# Substitutions in a minibinder against dUTPase

The target was dUTPase from Salinicoccus roseus.

Target sequence: MVQGGKEMINSTLTLSRPAINWLLKMQKKLDLEIKKKKDITNREWKEEFTAKHSLAINIEVSEFINECHDLWKYWKNKPVNKERILDEAIDVLHFIMLHWIKLNGKGETLWNTHRLYAEGVADLPVDDVALEQLQNHDDIAMKLAILLKVLEHYGFTEQDIIEQYKRKNAINFERLEEGY

Starting binder: RKSFQEMKYEFLKKGAEKLAEEYENSADPELYRRFEEALAAFEANKNDENKDELKKLAIEVLDL

Predicted complex (target, then binder):
Amino acid sequence: MVQGGKEMINSTLTLSRPAINWLLKMQKKLDLEIKKKKDITNREWKEEFTAKHSLAINIEVSEFINECHDLWKYWKNKPVNKERILDEAIDVLHFIMLHWIKLNGKGETLWNTHRLYAEGVADLPVDDVALEQLQNHDDIAMKLAILLKVLEHYGFTEQDIIEQYKRKNAINFERLEEGY
Amino acid sequence: RKSFQEMKYEFLKKGAEKLAEEYENSADPELYRRFEEALAAFEANKNDENKDELKKLAIEVLDL
């Protein structure tokens, strides 16, 4: 009857298997629409956009870190804006999914690997070092695990992440319709 | 203190150690044995080859 004795129980925030698969599906749709609207071939996307996609994720991570200023910006006493933190986190999440898809990664693999890394970083204090780790890792599943650990620190849940993603996803398609 | 690379290895090691502690699996004892050997090999010699093998086997254990 029971097979649950072999299941790893995660001690920190992770995304469920359905959430991972849904996010990848939505990102594939967005990428296809962008390629169509901007007249970008699949070959160009894969072979000529590597630097652009690398810059994009690095910039979005930096913008996220800037919103988490209570963790590093010792000269600033202004409270953080949690809504802005989540908003920037969704931009990072978009590029995490984009990079995983470009690696031909399977949803099952991302789900399992980020859960493994979530336990690896479970005892990592959420501070300026954690933000540096988020910035410096090129392993996409590790970036996801650290992003989620920082979001958990600010009190966000999977539901918060998915609802914000849905809002921003609608905006992204609106911008494509307008020629952005 | 620790370099970026050293922390990357530490995060994998800690995740794998947690999996080893919580995983009790008679369904695929050979896979579990290979995973534990890969963890021991990685702990003994931290390099990318051993990291990749440990990561692969840990994911296979999780997929059971």

Nothing was measured at the bench; every structure and outcome was a computed prediction.

## Leucine 62 to serine

This mutant ranked far worse than the starting design, which remained the template. Leu62, on binder helix 3, had rested against target Met8, Asn112 and Leu116. With serine, the binder could not be placed reliably, suggesting that a small polar residue left this largely hydrophobic patch uncovered.

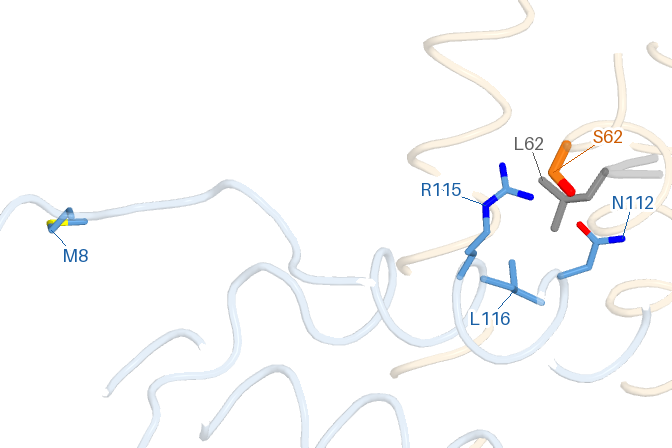
Leucine 62 (old side chain, gray) to serine (new, orange), with target Met8, Asn112, Arg115 and Leu116 in blue. Only one of the repeated predictions is pictured each time, with dashes for its possible hydrogen bonds; some don't hold up in repeat predictions, and the text doesn't count them.

## Lysine 14 to alanine, leucine 62 to isoleucine, aspartate 63 to glutamate

Together these gave a large predicted loss. In the template, Lys14 met target Gly120, and Asp63 sat near the target's similarly charged Glu108. No dependable pose emerged. Isoleucine's branching may have fitted leucine's site poorly, but its effect was not isolated.

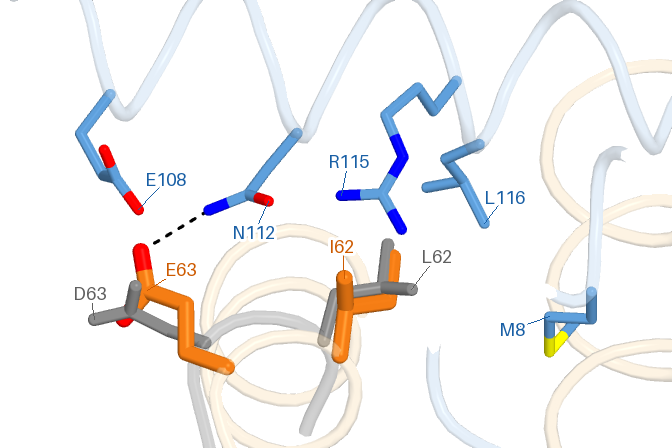
Leucine 62 to isoleucine and aspartate 63 to glutamate, near target Met8, Glu108, Asn112 and Leu116.

## Leucine 12 to alanine, glycine 15 to histidine, leucine 64 to histidine

The combination was expected to hurt badly, and its placement was uncertain. Binder Leu12 had contacted target Tyr117, while Leu64 only grazed target Lys6. Gly15, on binder helix 1, lay close to target Leu116, Glu119 and Gly120, where histidine may have lacked room.

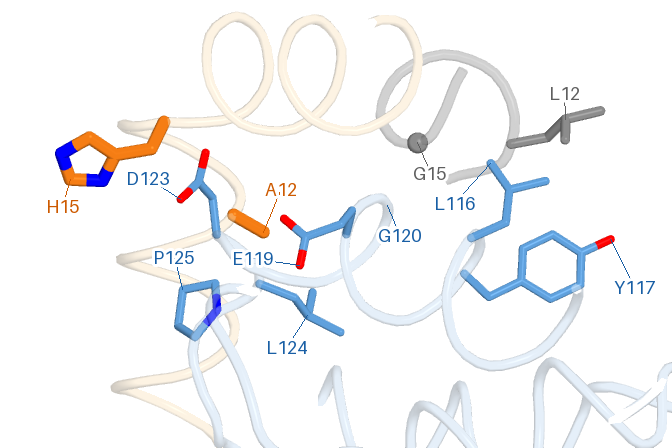
Leucine 12 to alanine and glycine 15 to histidine, overlaid on the template's pose near target Leu116, Tyr117 and Gly120.

## Phenylalanine 4 to histidine

Histidine left the ranking about level and was not kept. Binder Phe4 had leaned on target Asn136 and His137; His4 contacted target Glu132 and hydrogen-bonded to Gln133 and Asn136. Polar bonds apparently served this end of helix 1 about as well as the phenyl ring.

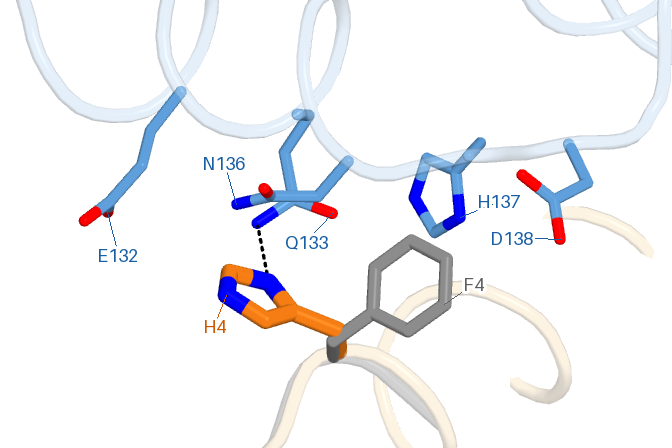
Phenylalanine 4 to histidine, with target Glu132, Gln133, Asn136 and His137.

## Aspartate 63 to glutamate

Alone, this substitution ranked better, and the mutant became the template. Where aspartate had merely brought negative charge near target Glu108, glutamate packed against that residue and hydrogen-bonded to target Thr109. The charge was unchanged, so the extra reach probably mattered. Binder Leu12 lost its contact with target Tyr117.

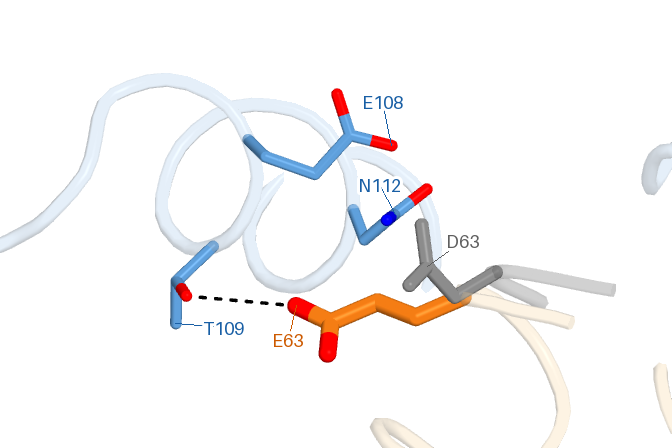
Aspartate 63 to glutamate, beside target Glu108, Thr109 and Asn112.

## Leucine 19 to aspartate, glutamate 22 to alanine, glutamate 63 to serine

This mutant ranked far below the new template and yielded no trustworthy pose. Binder Leu19 and Glu22 had covered target Met8, with Glu22 also hydrogen-bonding to the backbone of target Ile9. A charge beside methionine, removal of that bond, or shorter reach at position 63 could each have contributed.

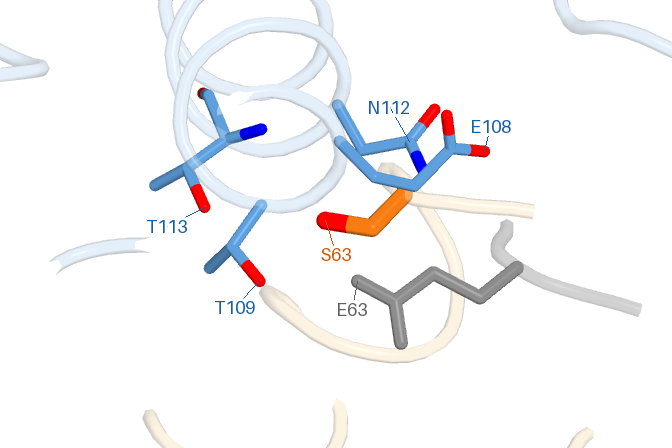
Glutamate 63 to serine, overlaid on the template's pose near target Glu108 and Thr109.

## Glycine 15 to methionine, lysine 18 to arginine, glutamate 22 to tryptophan

A steep predicted loss followed, with the binder's position unresolved. Binder Lys18 had lain against target Met8 and Glu119. Arginine preserved its charge, so crowding at position 15 or losing the bond to target Ile9 seemed likelier causes.

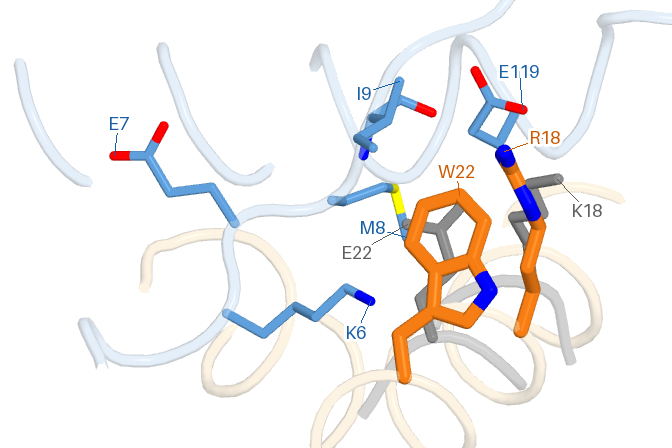
Glutamate 22 to tryptophan and lysine 18 to arginine, overlaid on the template's pose near target Met8, Ile9 and Glu119.

## Phenylalanine 4 to serine, lysine 55 to glutamate, leucine 64 to glutamine

The set was expected to help, and all three substitutions entered the template. Binder Ser4 hydrogen-bonded to target Asn136, while Gln64 only brushed target Gln3. Position 55 traded a salt bridge with target Asp139 for a hydrogen bond to target Tyr117, despite the resulting like charges.

Binder Phe11 and Leu12 also gained contact with that tyrosine, though other contacts lapsed, including binder Leu62 with target Leu116. Closer engagement of the tyrosine may have outweighed the costs, but no single substitution could be credited.

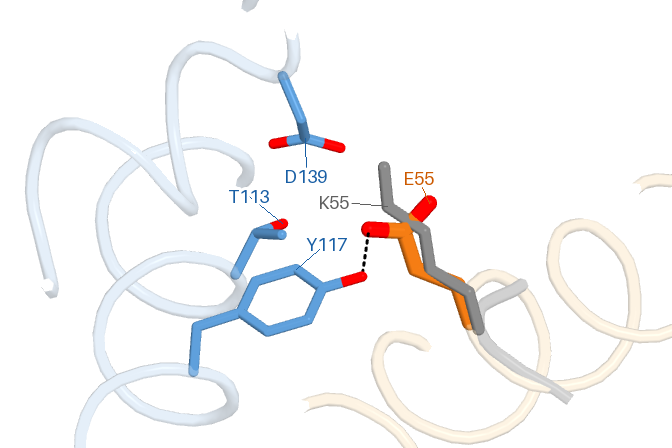
Lysine 55 to glutamate, with target Thr113, Tyr117 and Asp139.

## Isoleucine 59 to tyrosine

Tyrosine ranked much worse. Ile59, on binder helix 3, had touched target Asn112 and Thr113, whereas tyrosine kept only Asn112. Binder Phe11 also lost target Tyr117 and Gln133, suggesting that the bulky ring shifted the wider interface.

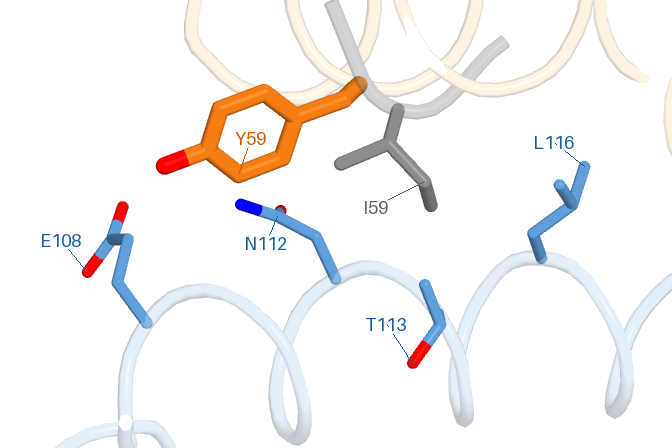
Isoleucine 59 to tyrosine, near target Asn112 and Thr113.

## Alanine 58 to leucine

Leucine here was expected to hurt severely. Both side chains met target Leu116, but binder Phe11 parted from target Tyr117 and Gln133, and binder Leu19 from target Met8. The larger residue probably acted as a wedge.

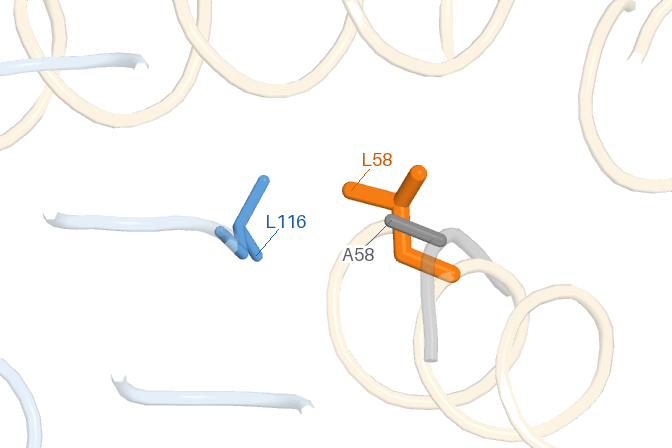
Alanine 58 to leucine, against target Leu116.

## Phenylalanine 11 to methionine

The result was a predicted loss. Phe11, on binder helix 1, had spanned target Tyr117, Gly120, Val121, Leu124, Gln133 and Met142. Methionine reached target Ile146 but gave up Gly120, Leu124 and Gln133. A broad ring seemed to fill this mostly hydrophobic pocket better than a flexible chain.

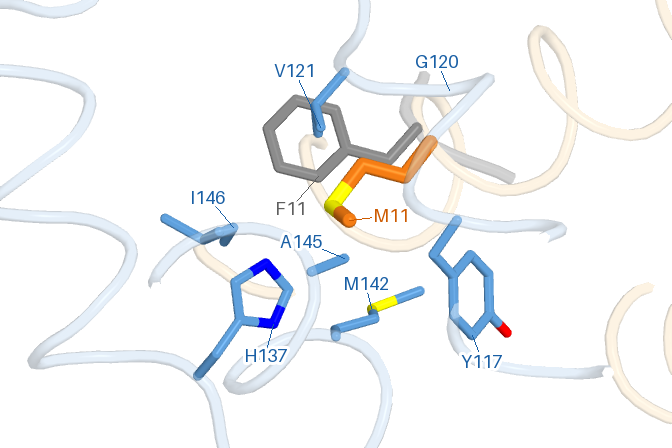
Phenylalanine 11 to methionine, among target Tyr117, Val121, Met142 and Ile146.

## Alanine 27 to proline

Proline made no appreciable difference to the ranking and was not adopted. Ala27, in a binder loop, had no consistent target contact, and proline only skimmed target Gly4.

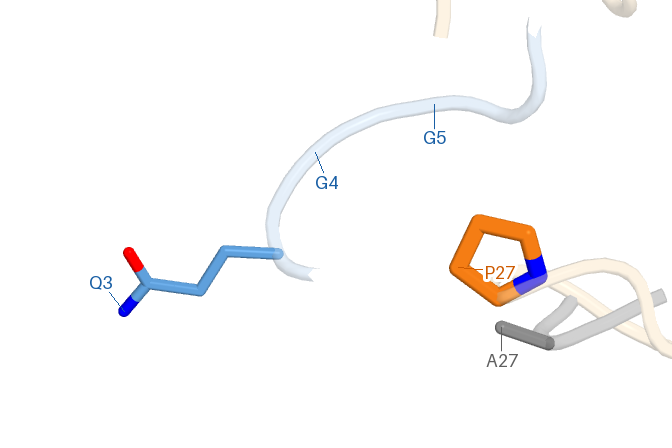
Alanine 27 to proline, near target Gln3, Gly4 and Gly5.

## Methionine 7 to phenylalanine, phenylalanine 11 to lysine, alanine 27 to proline

This mutant ranked worse. Of the target pocket, binder Lys11 retained only Gly120, Val121 and Met142. Binder Phe7 kept methionine's contact with target Gln133 and spread onto Leu124, His137, Met142 and Ile146, while binder Pro27 stayed clear. The added packing perhaps could not offset replacing the pocket's ring with a charge.

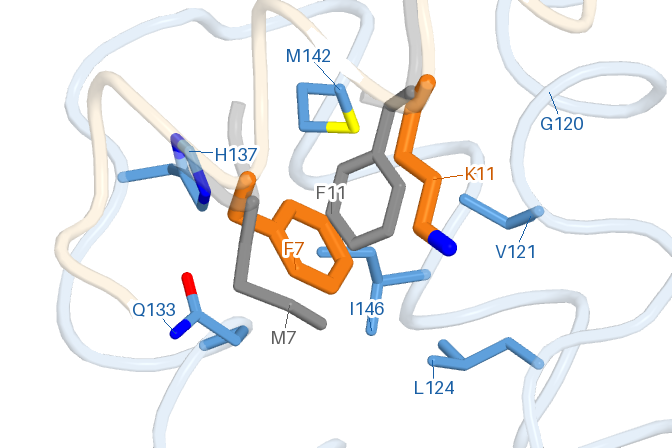
Phenylalanine 11 to lysine and methionine 7 to phenylalanine, with target Val121, Leu124, Gln133 and Met142.

## Tyrosine 9 to phenylalanine, glycine 15 to alanine, glutamate 22 to valine

The predicted loss was large. Binder position 9 remained off the interface, Ala15 pressed on target Leu116, and Val22 lacked glutamate's bond to target Ile9. Binder Ser4 and Phe11 also lost interactions. Crowding at position 15, the missing backbone bond, or both may have been responsible.

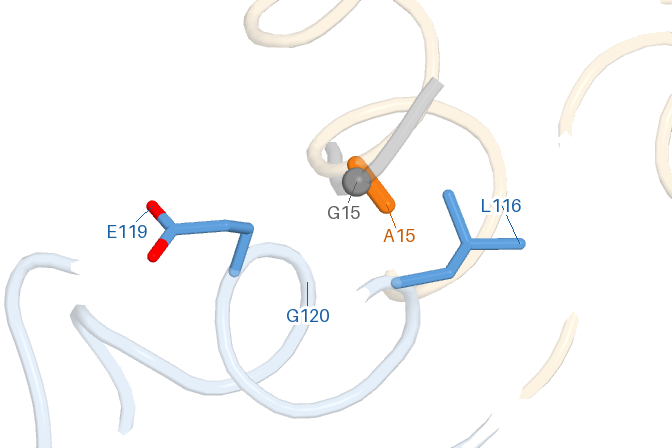
Glycine 15 to alanine, facing target Leu116, Glu119 and Gly120.

## Tyrosine 23 to alanine

Alanine ranked about even with the template, which was retained. Binder Tyr23 had lain on Lys6 and Glu7 in a target loop. Alanine made no lasting contact, so that packing appeared dispensable.

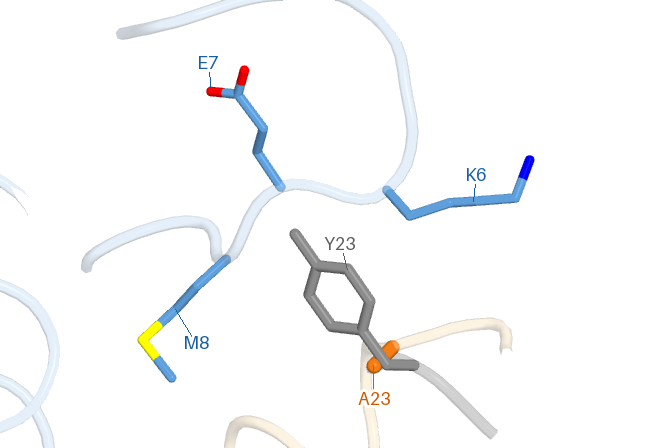
Tyrosine 23 to alanine, beside target Lys6, Glu7 and Met8.

## Methionine 7 to tyrosine, lysine 8 to phenylalanine, glutamate 63 to arginine

Together these were expected neither to help nor to hurt, and were not kept. Binder Tyr7 added target Val129, and Phe8 added target Tyr117, His137 and Asp139. However, binder Arg63 scarcely reached target Glu108, and binder Phe11 and Leu12 lost target Tyr117. Gains and losses may have cancelled.

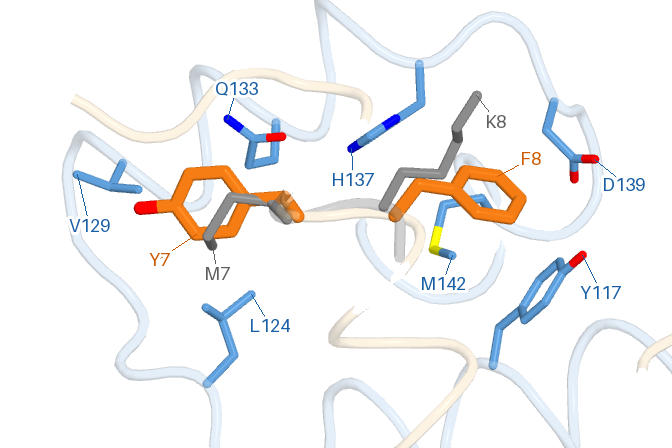
Lysine 8 to phenylalanine and methionine 7 to tyrosine, with target Tyr117, Val129, His137 and Met142.

## The final design and what the predictions favored

The best design ranked far better than the start. It carried phenylalanine 4 to serine, lysine 55 to glutamate, aspartate 63 to glutamate and leucine 64 to glutamine.

Final binder: RKSSQEMKYEFLKKGAEKLAEEYENSADPELYRRFEEALAAFEANKNDENKDELEKLAIEVLEQ

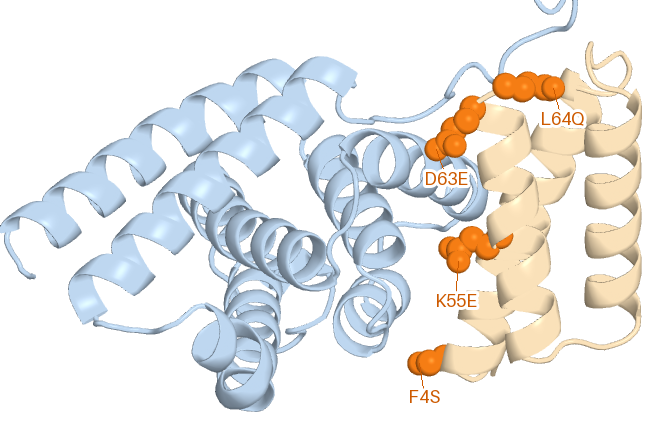
The final complex, with the target pale blue, the binder pale orange and side chains differing from the start as orange spheres.

Binder helices 1 and 3 carried the modelled interface. The predictions favored an aromatic Phe11 in the pocket around target Val121 and Met142, a hydrophobic Leu62 by target Met8, and compact nonpolar Ala58 and Ile59 against the target helix. Glutamate outranked aspartate at binder position 63. Hydrogen-bonding residues at binder positions 4, 22 and 55, and glycine at 15, also seemed suitable, though that support came from combined substitutions.

The predictions argued against bulk at binder positions 58 and 59, and possibly 15, against a small polar residue at 62, and against a flexible or charged chain at 11.